# Mutating a nanobody against 4-oxalocrotonate tautomerase

The target was 4-oxalocrotonate tautomerase from Burkholderiales.

Target sequence: MPLTRISAPRHLPHAKVKALADAAQEALVSTCNVPPNDLFQLLARFDAEEMILDPTFGGVRRSLDACIVEITFLQGRTDEQKRQLYKQLTARAVEAGFRPDDVMIALVENSRMDWSLGHGVAYADHVQSSKQAES

Starting nanobody (VHH), numbered sequentially along the chain: QVQLVESGGGLVQAGGSLRLSCAASGYTSSILRIGWFRQAPGKEREGVAAMYMADDGTLYADSVKGRFTISRDKGKNTVYLQMDSLKPEDTATYYCAAITKSSSGILTLHWGQGTQVTVSS

This is the structural model for those sequences.
């Protein structure tokens, strides 16, 4: 159940920011076993004074178009799945016209108990598959 | 405290050239990246060109690649934007901007006051 947050400079065309959001979703589906219909995305735009990114930290040369992609999703992915997520998301963003150095990705992993999908009910209290009902 | 003063704007015919200057003063050794933004009336302020002070690396917006060149004069702490093959679409107020990093790691964005470039058809 990923929640994707994209922080982008205000001057970028909406279509370009949407393409980055599509790249994130497609990478999650192809690398992290995310069902295609699990889509929760926030696209936020910032003036330059409100989005101040270190231009060279980590040996990465960030331009004035740099964006942040933050993904919160359930724990359980392997290190290799995460490596492929970063690789595929960035490759798809490059196809959409982004420089690879302008795509910063951060993951936040949590558990079913850390989600409430609504109505004040913890996601951990939802009925799980019949496979998990057996010991 | 870094101060940025732009100069070199003006009126020019389409196809012409201008060179903008940005004179940086104050604690200029703290500058990590310096460059140019522009803002046309009714439009968002957009990045045009940038220079990374550690290695003189440069980046350009797609709309200006091949026409604009950013450069610097180390001896005078001046950054230049050479603008060739100017188009009416380049009409804007051009701002010099710098990101500085203090010894304690604090990032600050500094702006110049802007210089007008008008390209007539």
């Amino acid at each position: 159940m990923p929640l994707t947050r994209i922080s982008a400079p205000r001057h970028l065309p909406h279509a370009k920011v949407k393409a980055l959001a599509d790249a994130a979703q497609e990478a999650l589906v192809s690398t992290c076993n995310v069902p295609p219909n699990d889509l929760f995305q926030l696209l936020a735009r910032f003036d330059a004074e409100e989005m101040i990114l270190d231009p060279t930290f980590g040996g990465v040369r960030r331009s004035l178009d740099a964006c942040i992609v933050e993904i919160t999703f359930l724990q359980g992915r392997t290190d290799e799945q995460k490596r492929q997520l970063y690789k595929q998301l960035t490759a798809r963003a490059v196809e959409a016209g982004f420089r690879p150095d302008d795509v910063m990705i951060a993951l936040v992993e949590n558990s079913r108990m850390d989600w409430s999908l609504g109505h004040g009910v913890a996601y951990a209290d939802h009925v799980q598959s019949s496979k998990q009902a057996e010991s | 405290q870094v101060q940025l003063v732009e100069s070199g704007g003006g009126l020019v015919q389409a196809g012409g050239s201008l060179r903008l200057s940005c004179a940086a003063s104050g604690y200029t050794s703290s500058i990590l990246r310096i460059g140019w933004f522009r803002q046309a009336p009714g439009k968002e302020r957009e990045g045009v060109a940038a220079m990374y002070m550690a290695d003189d690396g440069t980046l350009y917006a797609d709309s200006v690649k091949g026409r604009f060149t950013i450069s610097r004069d180390k001896g005078k702490n001046t950054v230049y934007l050479q603008m060739d093959s100017l188009k009416p679409e380049d009409t804007a107020t051009y701002y010099c901007a710098a990101i500085t990093k203090s010894s304690s790691g604090i990032l600050t964005l500094h702006w110049g006051q802007g210089t007008q470039v008008t390209v007539s058809s």

All structures and binding effects here were computed with a model, not measured.

## Y52W and L59I

As a result of Y52W and L59I, both in CDR2, predicted affinity held about steady. The binder's Y52 had rested against target P55, T56 and R61 and hydrogen-bonded to the backbone of R62. Tryptophan kept the R61 contact and bonded to the backbone of P55 instead. At binder position 59, isoleucine retained target S63 and R99 but lost R61. Trading one backbone bond for another may have been an even exchange. The starting design remained the template, the best design so far and the basis for the next mutant.

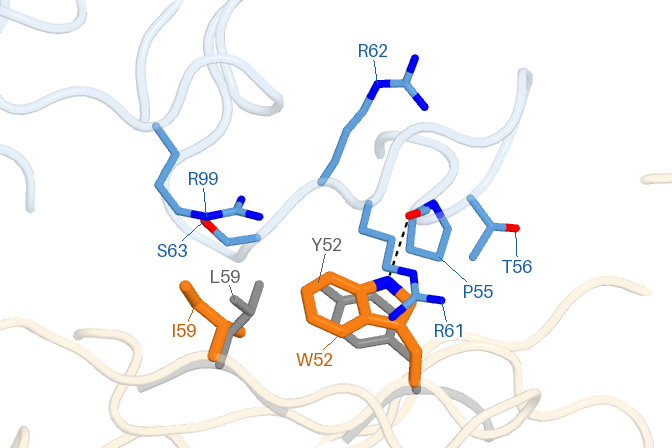
Y52W and L59I, with old side chains in gray, new ones in orange, and target P55, T56, R61, R62, S63 and R99 in blue. Here and below, any dashes link polar atoms that lie close in one sampled model; some don't hold up in repeat predictions, and the text doesn't count them.

## Y52W, D55E, G57A and T58V

Per the model, binding after Y52W, D55E, G57A and T58V moved downward from the template. In the binder's CDR2, W52 lay along target R61 to S63, E55 preserved the salt bridge to R61, and A57 met that arginine more fully than glycine had. V58 lost threonine's marginal contact with it. These contacts did not explain the decline, and no single mutation could be blamed. The mutant was dropped.

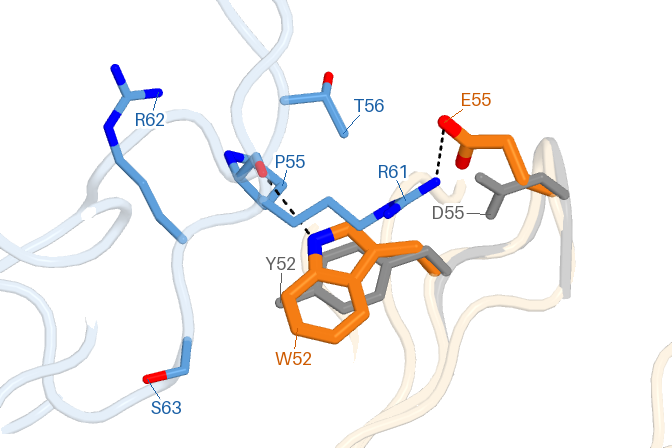
Y52W and D55E beside target P55, T56 and R61 to S63.

## Y52L and L107P

Following Y52L and L107P, the nanobody was expected to bind far less tightly, and the template stood. The model could not place this mutant reliably, so its contacts were unknown. Leucine removed the ring and hydroxyl that had engaged the target loop around P55 and R62. Proline replaced a CDR3 leucine that had covered target I52 and D54, and may also have distorted the binder's backbone. Either change could have been responsible.

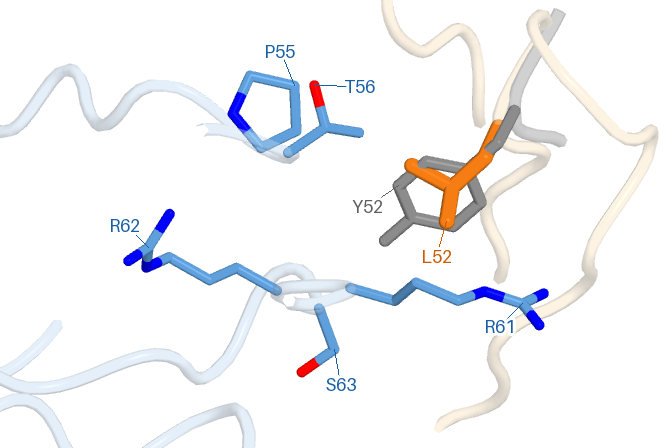
Y52L with target P55, T56 and R61 to S63.

## A54S and L107A

The A54S and L107A mutant looked like a step backward in the prediction and was set aside. Binder position 54 made no lasting target contact as either residue. At 107, leucine had reached target I52 and D54, whereas alanine only grazed I52, and nearby binder L109 lost touch with target E49. Reduced nonpolar packing by CDR3 was the likelier cause, although L107A was not tested alone.

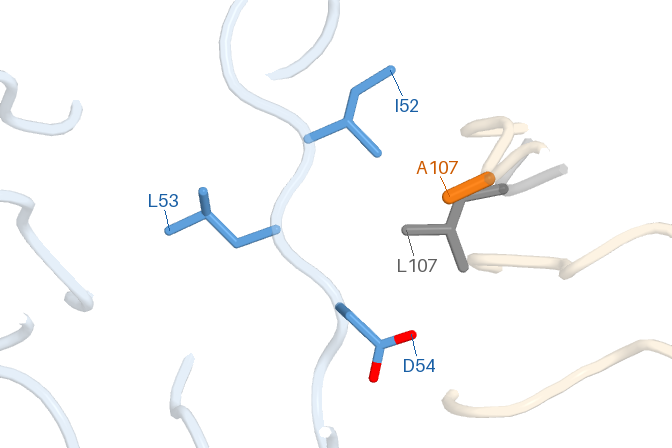
L107A next to target I52, L53 and D54.

## Y52W

Relative to the template, Y52W alone made a roughly equivalent binder in the model. The larger ring stretched along target R61, R62 and S63, giving up tyrosine's packing against P55 and T56, while the backbone hydrogen bond moved from target R62 to P55. Gains and losses apparently cancelled, and the template did not change.

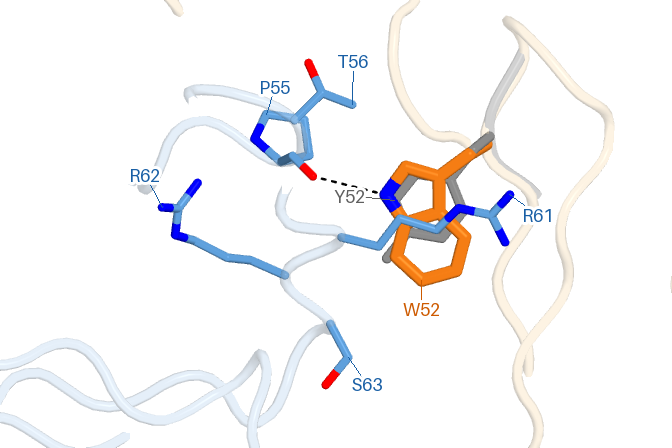
Y52W among target P55, T56 and R61 to S63.

## R33Y, Y52W, A54E and G57A

Computed affinity following R33Y, Y52W, A54E and G57A turned out higher. In CDR1, R33 had touched target P55 and L64 and bonded to the backbone of R62. Tyrosine kept both packing partners, added S63 and bonded to the backbone of L64. Binder W52 now formed backbone bonds with both target P55 and R62, while lying against P55 and R61 to S63. Binder A57 leaned on target R61, and E54 had no stable partner.

Elsewhere, binder F37 gained target H11 and binder I99 gained target L64, while the framework lost its contact with target R10, a salt bridge to E49 and a like-charge approach to D47. Perhaps replacing R33 freed the target's R62 backbone for tryptophan, but the credit belonged to the set. All four mutations entered the template.

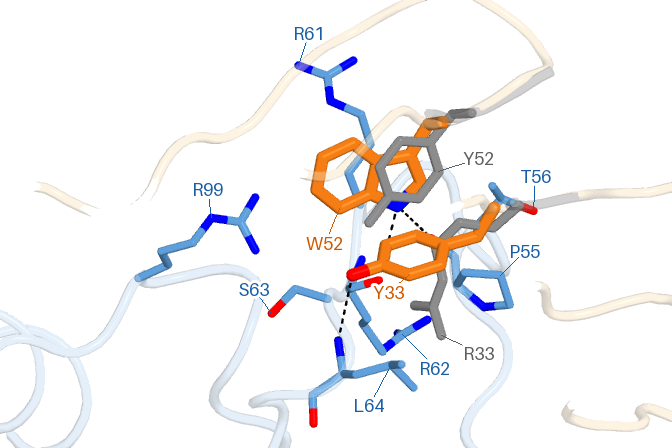
Y52W and R33Y with target P55, T56, R61 to L64 and R99.

## L32P and L59I

As a result of L32P and L59I, predicted affinity increased. Binder position 32 contacted target P55 before and after, as position 59 did target R99, and binder L107 gained a contact with P55. Proline restricts the backbone and may have steadied CDR1 beside Y33, though the two mutations were not separated. Both were carried forward.

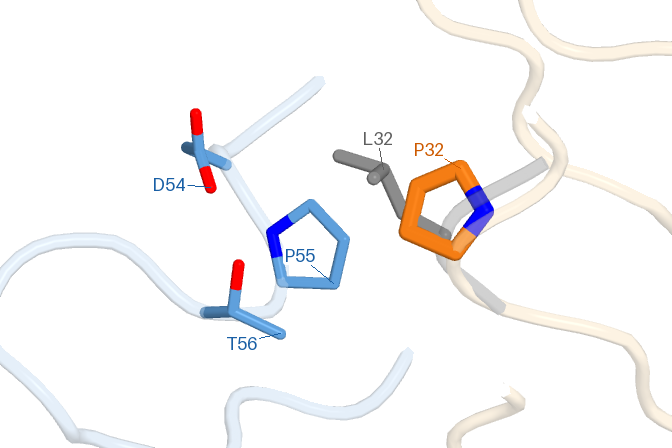
L32P near target D54, P55 and T56.

## M53P

Per the model, binding after M53P moved upward, and this mutant became the template. Neither methionine nor proline at this CDR2 position made a persistent target contact, and neighbouring W52 lost one with target R99. The contacts therefore offered no explanation. One possibility was that proline favored the loop shape used for binding.

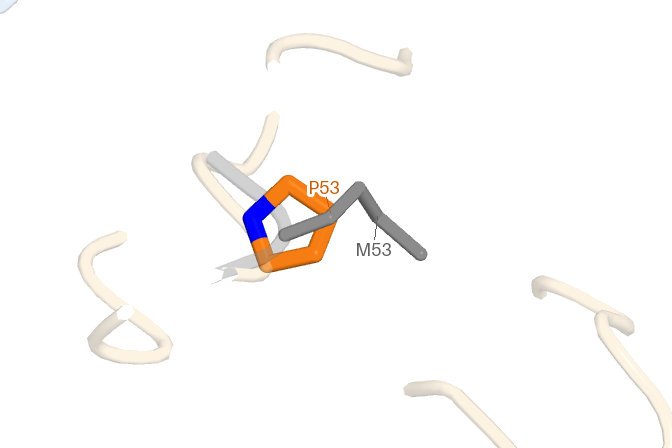
M53P, with no target residue near enough to be drawn.

## D55Q

Following D55Q, the nanobody was predicted to bind much less tightly than the template, which was retained. Binder D55 had formed a salt bridge with target R61. Glutamine is longer and neutral, so it can hydrogen-bond but cannot balance an arginine's charge. No dependable bound structure emerged, leaving the loss of that pairing as a plausible but unconfirmed cause.

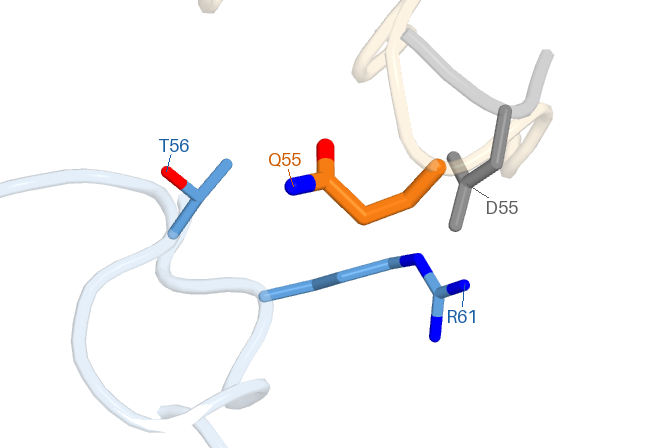
D55Q laid onto the earlier design's pose, with target T56 and R61.

## L109Y

In the model, the L109Y mutant looked like a large step backward. This CDR3 leucine had nestled among target A48 and E49, in a helix, and I52 and L64, in loops. Tyrosine added hydrogen bonds to the backbones of target M51 and L53, but it lost E49, and binder W111 lost its own hydrogen bond to E49. The bulkier ring probably disturbed a fit worth more than the new bonds. Leucine stayed.

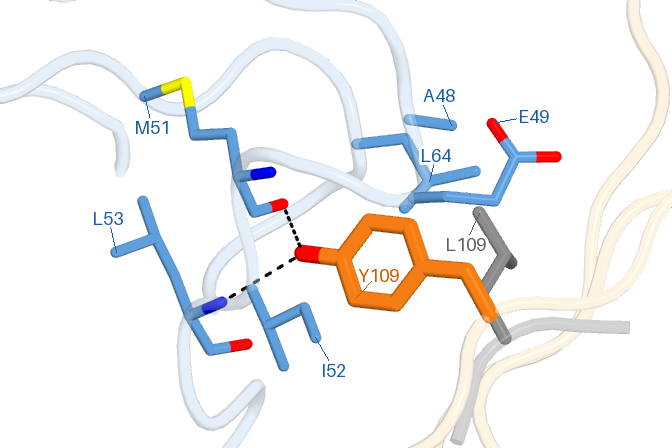
L109Y amid target A48, E49, M51, I52, L53 and L64.

## D55R and L109G

Relative to the template, D55R and L109G made a far poorer predicted binder, and neither was kept. Binder R55, now carrying the same charge as target R61, lost the salt bridge and hydrogen-bonded to target T56. Binder G109, lacking a side chain, merely brushed target A48. The salt bridge from binder K101 to target D54 also vanished, as did the bond from binder W111 to target E49. Both charge reversal and lost packing could have contributed.

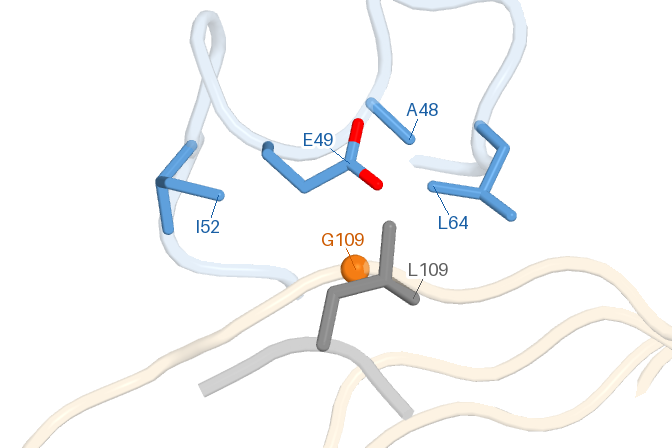
L109G with target A48, E49, I52 and L64.

## T108I

Modelled affinity following T108I turned out essentially unchanged. This CDR3 threonine had only skimmed target I52, and isoleucine made no consistent contact. Although it lay between two interface leucines, the position seemed to offer a nonpolar side chain little to bury against. The template kept threonine.

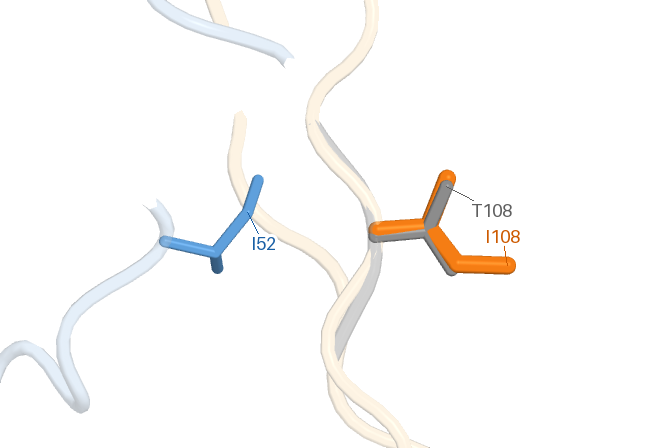
T108I and target I52.

## D55S

As a result of D55S, predicted affinity decreased, and aspartate was retained. Serine replaced the salt bridge to target R61 with a hydrogen bond. The penalty was smaller than with glutamine, suggesting that a short polar side chain could preserve part of the interaction without making up for the missing charge.

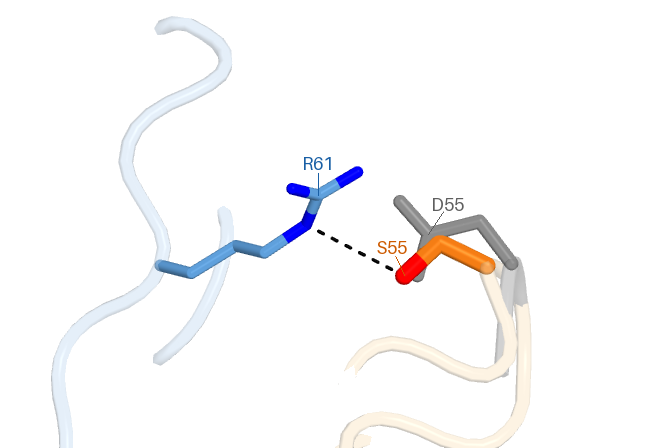
D55S beside target R61.

## W52D

Per the model, binding after W52D moved sharply downward, and the mutant was discarded. Tryptophan had spanned target P55 and R61 to S63 and bonded to that loop's backbone. With aspartate, no trustworthy complex was obtained. A negative charge near the target's arginines apparently could not substitute for a broad aromatic surface.

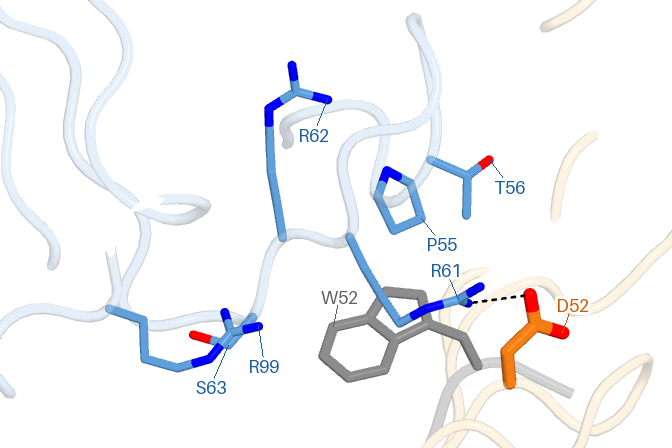
W52D with target P55, T56, R61 to S63 and R99.

## W52Y

Following W52Y, the nanobody was expected to bind less tightly, so tryptophan stayed. The restored tyrosine touched target T56, R61 and R62 and bonded to the backbones of both arginines, but lost P55 and S63. Binder Y33 also lost target S63 and its bond to the L64 backbone. Tyrosine and tryptophan had been interchangeable in the starting design, so the preference seemed to depend on the mutations acquired since, plausibly R33Y.

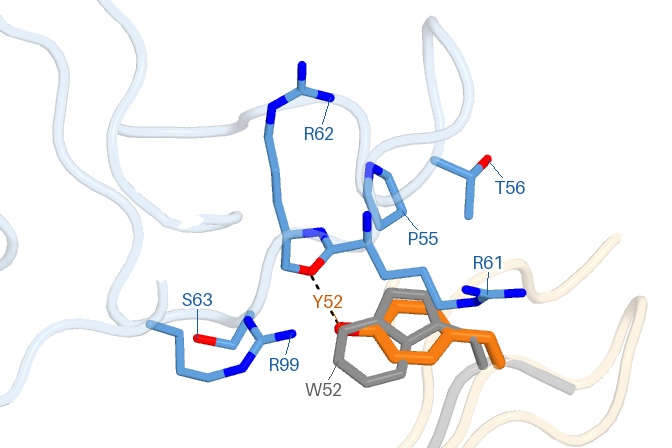
W52Y with target P55, T56, R61 to S63 and R99.

## The final design

The best design carried L32P, R33Y, Y52W, M53P, A54E, G57A and L59I, and was predicted to bind far better than the start, with a confidently modelled interface.

Final sequence: QVQLVESGGGLVQAGGSLRLSCAASGYTSSIPYIGWFRQAPGKEREGVAAMWPEDDATIYADSVKGRFTISRDKGKNTVYLQMDSLKPEDTATYYCAAITKSSSGILTLHWGQGTQVTVSS

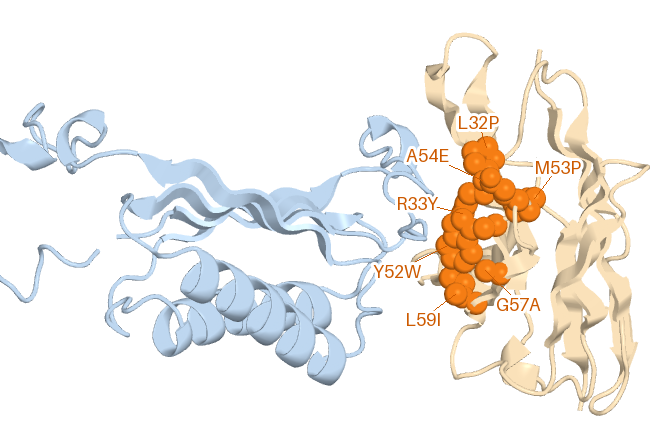
The final complex, with the target in pale blue, the binder in pale orange and side chains that differ from the start as orange spheres.

## What this target wanted from a binder

The predictions favored aromatic side chains able to hydrogen-bond to the target backbone around P55 and R62 to L64, namely tyrosine at binder position 33 together with tryptophan at 52. They also favored aspartate at 55, opposite target R61. Proline helped at binder position 53, and possibly at 32, perhaps by shaping the loops.

In CDR3, the favored design kept leucines at 107 and 109 against target I52 and its surroundings. Binder K101 paired with target D54 and binder W111 with target E49, although neither position was mutated.

The predictions argued against removing the negative charge at binder position 55, giving up the ring at 52, or enlarging 109 to tyrosine, even for extra hydrogen bonds. Mutants that shrank either CDR3 leucine or put proline at 107 also fared poorly, though each carried a second mutation.